# Reshaping a minibinder against a protein tyrosine phosphatase

The surface that the binder covered on this protein tyrosine phosphatase combined nonpolar side chains, exposed loop backbone and charged residues, and it included both ends of the target chain. The binder, a 79-residue miniprotein, met it mainly with helices 1 and 3.

Target sequence: MFDSILVVCVGNICRSPTGERLLKQVLPAKKVASAGVGALVGKPADAMATDVANKHDLSLEGHVAQQLTSALCRQYDLILVMEKEHIEAVCRIAPEVRGKTMLFGRWLEQQEIADPYRKSREAFEFVYSQLEQSAQKWVQVLSR

Starting binder: GFDMSSLTPEAREIVEEMREVIRKLPPEYQEFLERIFEKYLPGASIERVILVNSLLDKQIDNLDPDEFERELEEEARRQ

This is the structural model for those sequences.
Amino acid sequence: MFDSILVVCVGNICRSPTGERLLKQVLPAKKVASAGVGALVGKPADAMATDVANKHDLSLEGHVAQQLTSALCRQYDLILVMEKEHIEAVCRIAPEVRGKTMLFGRWLEQQEIADPYRKSREAFEFVYSQLEQSAQKWVQVLSR
Amino acid sequence: GFDMSSLTPEAREIVEEMREVIRKLPPEYQEFLERIFEKYLPGASIERVILVNSLLDKQIDNLDPDEFERELEEEARRQ
């Protein structure tokens, strides 16, 4: 049984904090965290990401961006990334974790979840919807 | 090979991906890994399948059958 999931994007402010909190909401017994391959260390979640999440009753309060390291990767049973390119970025940091690194959108036809940073609110809403659907699929797959 | 119908569709997909990888290995390693599949994957949860995939990927370039099975048993017990 998986006990822990690490959600990874680039900056750890727009996508992975939302993915983290969505998974915590639907898998409350699991250890879930997030990080970035080029994190804005110490920063809170993006303001637009936070506003969109709040509209959907999901809090990103208290998020602090952190840098992905090989030590962090070793603490988690599953690593979920936003884009196929991120798999390579994770493997450059921790080559040993490739086999437990998958797309967050794996079960939505391996959908990539594009970076909404500095784009419209509509782009953030679309990303939120992809993350939400993906998280629900992970719950279904892991509970079987 | 074992009957993959005992796995969920998602787990089968990962096993099929693993099989594409192992076909490129020398025959003795293919035979060893198929025996591992037959022993550990019938009725396995997707977590068990991902565990086997993770260990295969980690050890593919330097596969030691005794070490592989030992690590698999240790990881399965931890879960």

All structures and binding effects described here were predicted by computer, not measured in a laboratory. Each mutant made one or more replacements in the best design so far and was compared with that design.

## 1. I50W

Binder residue I50, in helix 3, rested against the target's F2 and M102. With tryptophan there, predicted affinity fell steeply. W50 kept those contacts, added target L78, G99 and K100, and hydrogen-bonded to the G99 backbone. The added contacts did not explain the loss, though the ring may have been too bulky to fit comfortably.

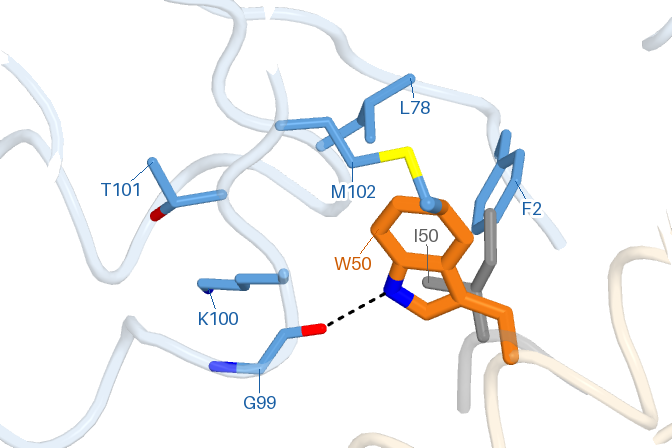
I50W, with the old side chain in gray, the new one in orange, and target F2, L78, G99, K100 and M102 in blue. The close-ups each come from a single predicted structure, whose polar contacts are dashed; only those that persist from model to model count as bonds in the text.

## 2. P9A

In helix 1, the binder's P9 only grazed target R144. The alanine mutant ranked about the same and was not kept. A9 made no lasting contact, suggesting that this position contributed little.

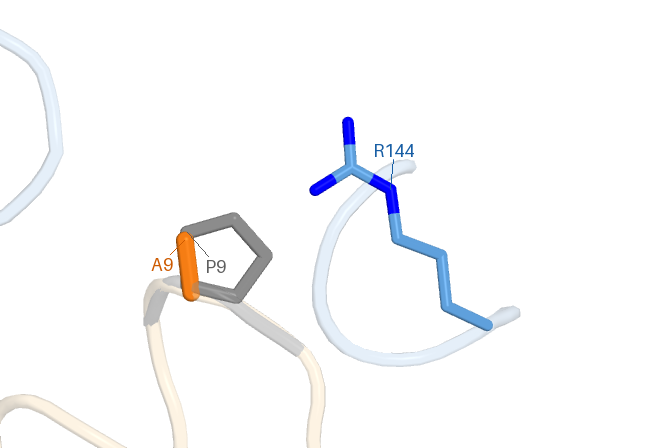
P9A beside target R144.

## 3. E47W

The binder's E47, in helix 3, lay against target F2. The tryptophan mutant ranked higher and became the best design so far. W47 reached target D3, I5, D77, L78 and L142. Meanwhile, binder I50 traded target F2 for K100, and binder R78 picked up F2. The broad ring probably covered nonpolar surface that glutamate had left unused.

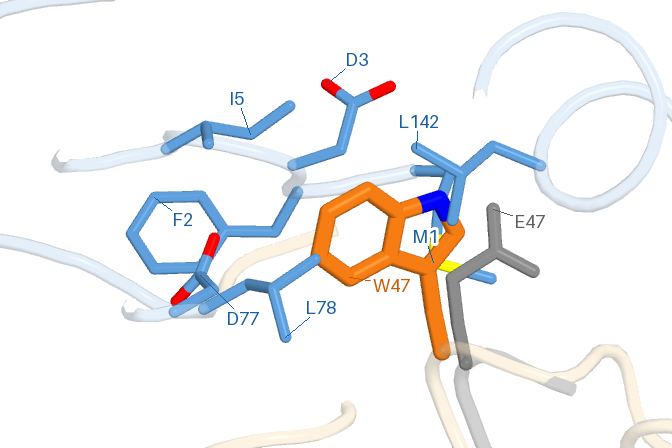
E47W among target F2, D3, I5, D77, L78 and L142.

## 4. K58R

Further along helix 3, K58 just brushed the target's E96. Arginine left predicted affinity essentially unchanged, so lysine stayed. R58 settled against E96, while binder R78 lost its contact with target F2. These small changes may have offset each other.

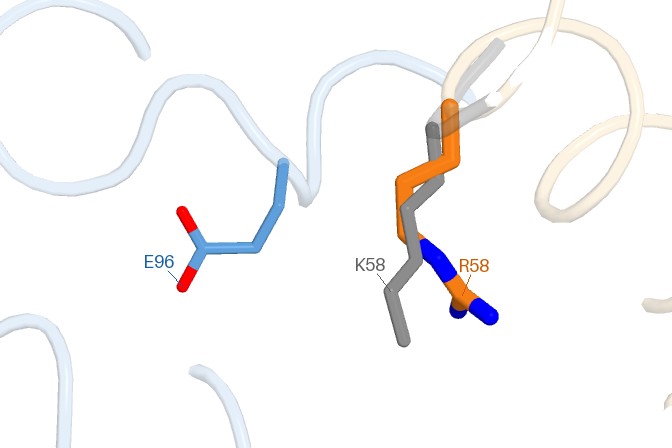
K58R next to target E96.

## 5. E17K

The binder's E17, in helix 1, formed a salt bridge with target R106. Lysine made a far poorer predicted binder. K17 had no stable partner on the target, and the likely cost was losing the bridge while bringing a positive charge toward an arginine.

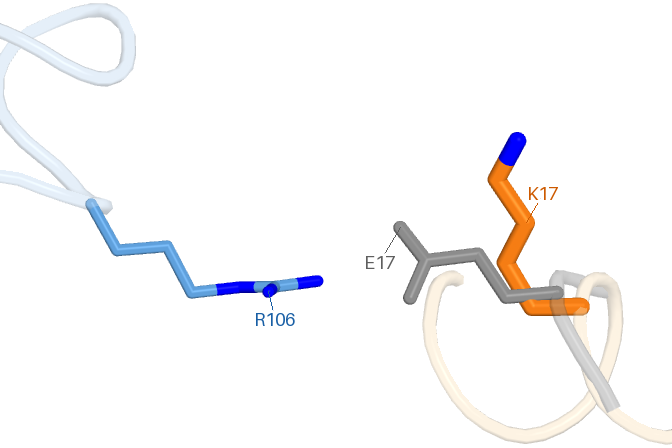
E17K and target R106.

## 6. S54Y

S54, in helix 3, made only glancing contact with the target's G99 and K100. Predicted affinity rose with tyrosine, which was carried forward alongside W47. Y54 lay against target V97 and K100, its larger side chain presumably filling space that serine could not reach.

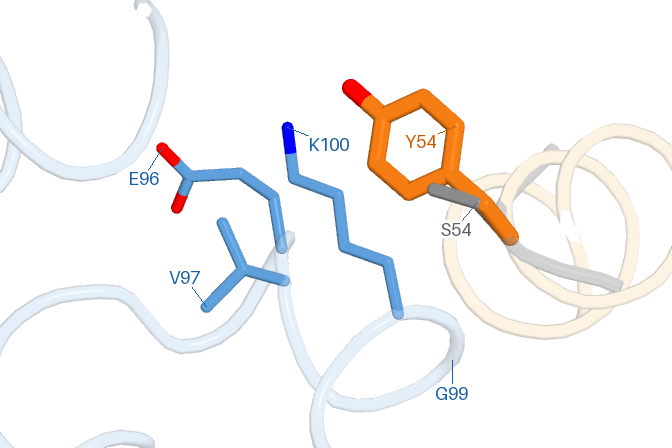
S54Y with target E96, V97, G99 and K100.

## 7. I14F

The binder's I14, in helix 1, leaned on target M102. The phenylalanine mutant underperformed badly in silico. F14 touched target M102, R106 and W107, and binder W47 and L51 both gained contact with target F2. The contacts offered no clear cause, but a rigid ring may have disturbed the fit of the neighboring helices.

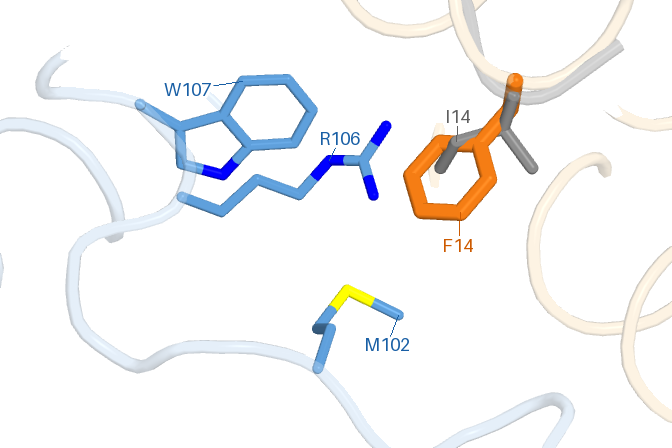
I14F near target M102, R106 and W107.

## 8. W47V

The binder's W47 spanned target D3, I5, D77, L78 and L142. With valine in its place, the design ranked far lower. V47 reached only target F2, which suggested that nonpolar character was insufficient here without size.

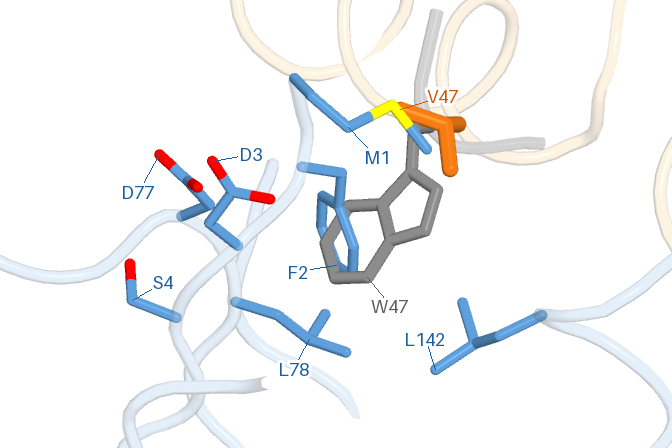
W47V with target F2, D3, D77, L78 and L142.

## 9. E10L

In helix 1, E10 sat against the target's W107 and V141 and formed a salt bridge with its R144. Leucine sent predicted affinity sharply down. This mutant could not be placed reliably on the target, so its contacts were unknown. Loss of the salt bridge was a plausible cause.

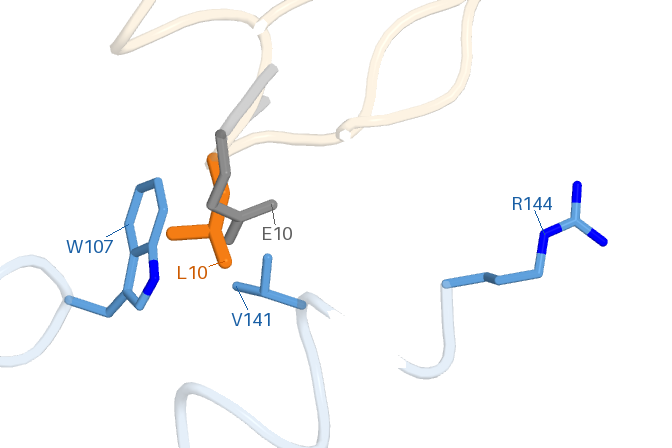
E10L with target W107, V141 and R144.

## 10. E10F and Y54S

This mutant replaced binder E10, the partner of target W107, V141 and R144, and binder Y54, which touched target V97 and K100. It ranked far lower. F10 retained W107 and V141 but had no salt bridge, and S54 merely skimmed target E96, G99 and K100. Either loss could have contributed.

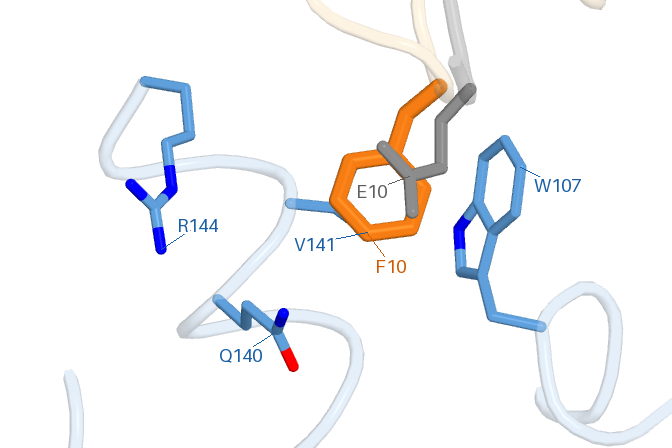
E10F near target W107, Q140, V141 and R144.

## 11. I14F and Q79I

Binder I14 contacted target M102, while Q79, at the binder's tail, touched target M1. Replacing both gave a much poorer predicted binder. F14 again added target R106 and W107, and I79 added target F2. Since I14F had been harmful alone, it may have accounted for the result, leaving the effect of Q79I unknown.

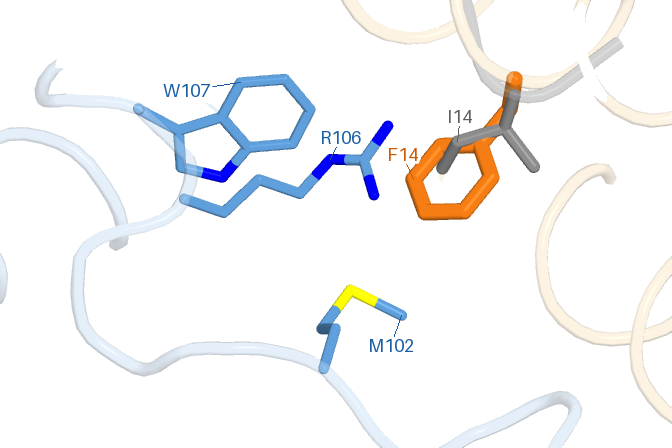
I14F beside target M102, R106 and W107.

## 12. W47K and K58Y

Binder W47 covered the patch around target I5, L78 and L142, whereas binder K58 scarcely met target E96. Predicted affinity fell a long way with the two replacements. K47 touched target F2 and L142 and sat near the like charge of target K30. Y58 rested on E96, and binder I50 slipped from target K100 back to F2. Lost ring contacts and charge repulsion were likely causes, although neither replacement was tested alone.

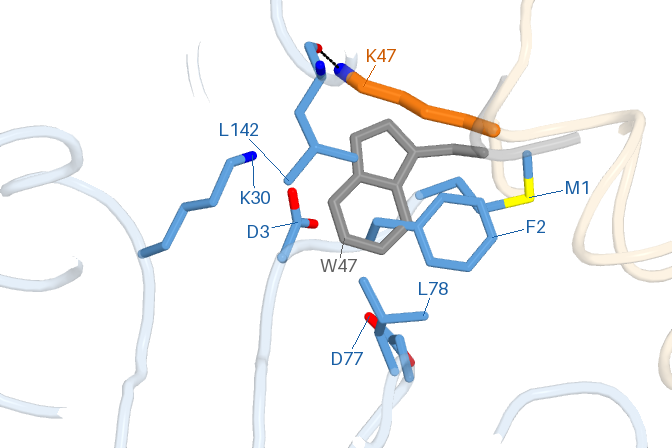
W47K with target F2, K30, D77, L78 and L142.

## 13. W47D and Y54Q

Here the replacements removed binder W47 from that same patch and binder Y54 from target V97 and K100. The mutant greatly underperformed in silico. D47 touched target M1 and F2, hydrogen-bonding to the F2 backbone, while Q54 met target G99 and K100. Binder I14 shifted from target M102 to W107, and binder I50 from target K100 to F2. The new hydrogen bond apparently could not make up for losing both rings.

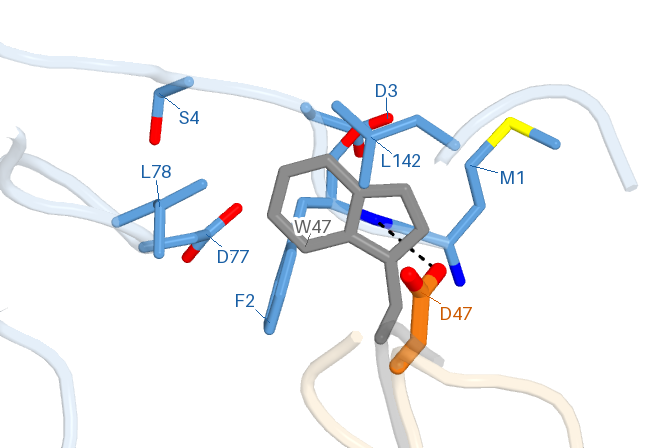
W47D with target M1, F2, D3, D77, L78 and L142.

## 14. E10F

Phenylalanine replaced binder E10, which touched target W107 and V141 and paired with target R144, this time with binder Y54 intact. The mutant ranked far lower. The binder adopted a different pose, with F10 against target W107, K137, Q140 and V141. As with leucine, a nonpolar side chain seemed a poor substitute for a charge that may have anchored helix 1.

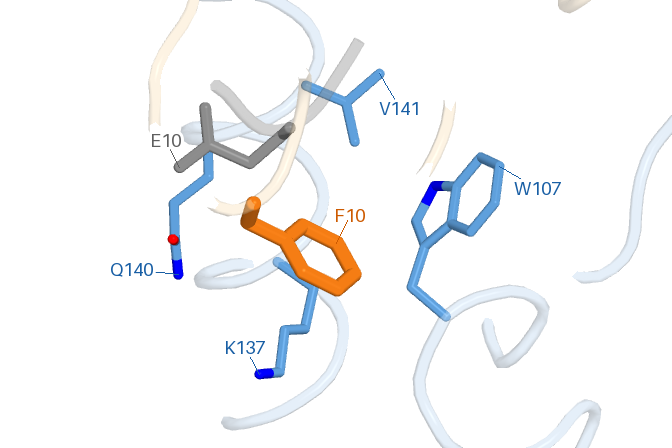
E10F, with the old binder laid onto the new pose, near target W107, K137, Q140 and V141.

## 15. N53E

The binder's N53, in helix 3, hydrogen-bonded to the backbone of target G99. Glutamate caused a large fall in predicted affinity. E53 still touched G99, but the bond was gone, probably because a charged carboxylate cannot donate a hydrogen bond as an amide can.

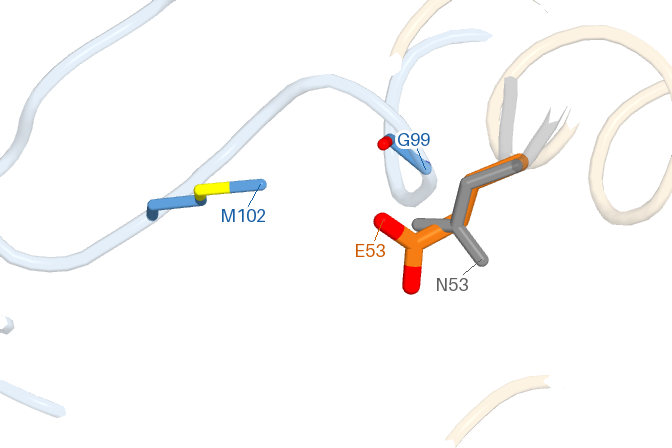
N53E beside target G99 and M102.

## 16. D57Q and Q59H

In helix 3, D57 lay against the target's R98 and G99, while binder Q59 had no persistent target contact. The double mutant outperformed the best design so far in silico, and both replacements were kept. Q57 retained the same partners, and H59 still had none. Elsewhere, binder W47 gained a hydrogen bond to the backbone of target L142, binder N53 nestled against target G99, and binder Y54 reached target E96. A subtle settling of helix 3 may have helped, but neither replacement could be credited alone.

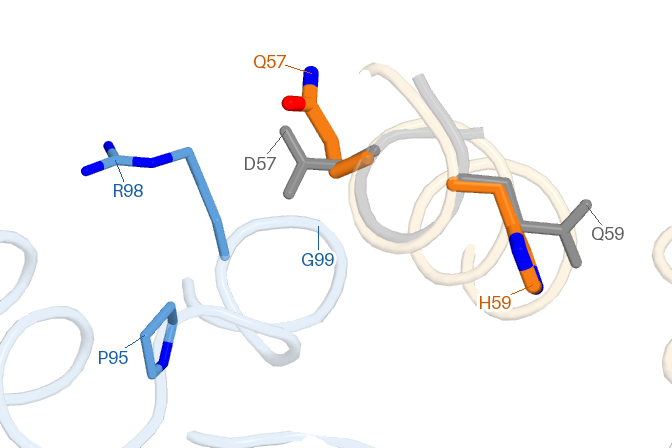
D57Q and Q59H with target P95, R98 and G99.

## The final design and what the target favored

The best design overall carried E47W, S54Y, D57Q and Q59H. It ranked far higher than the starting binder, and its interface was predicted with confidence.

Final binder: GFDMSSLTPEAREIVEEMREVIRKLPPEYQEFLERIFEKYLPGASIWRVILVNYLLQKHIDNLDPDEFERELEEEARRQ

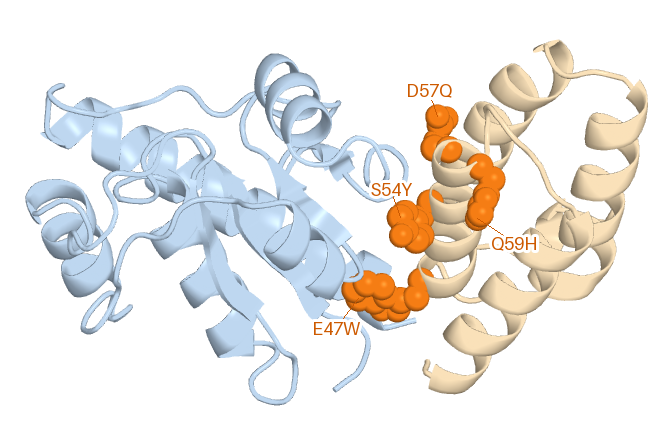
The final complex, with the target in pale blue, the binder in pale orange, and side chains that differ from the start as orange spheres.

On binder helix 1, the predictions favored glutamates facing the target's arginines, with E10 paired to R144 and E17 to R106. Binder E13 also bridged to R106 but was never varied. On helix 3, they favored tryptophan at 47 over target I5, L78 and L142, tyrosine at 54 against target V97 and K100, and asparagine at 53 to bond with the target's G99 backbone. Glutamine at 57 and histidine at 59 were supported only as a pair.

Beside target M102, the predictions preferred isoleucine at binder positions 14 and 50, even though the aromatic rings tried there touched more of the target. They argued against that extra bulk, and equally against nonpolar residues at 10, a positive charge at 17, glutamate at 53, and small or charged side chains at 47.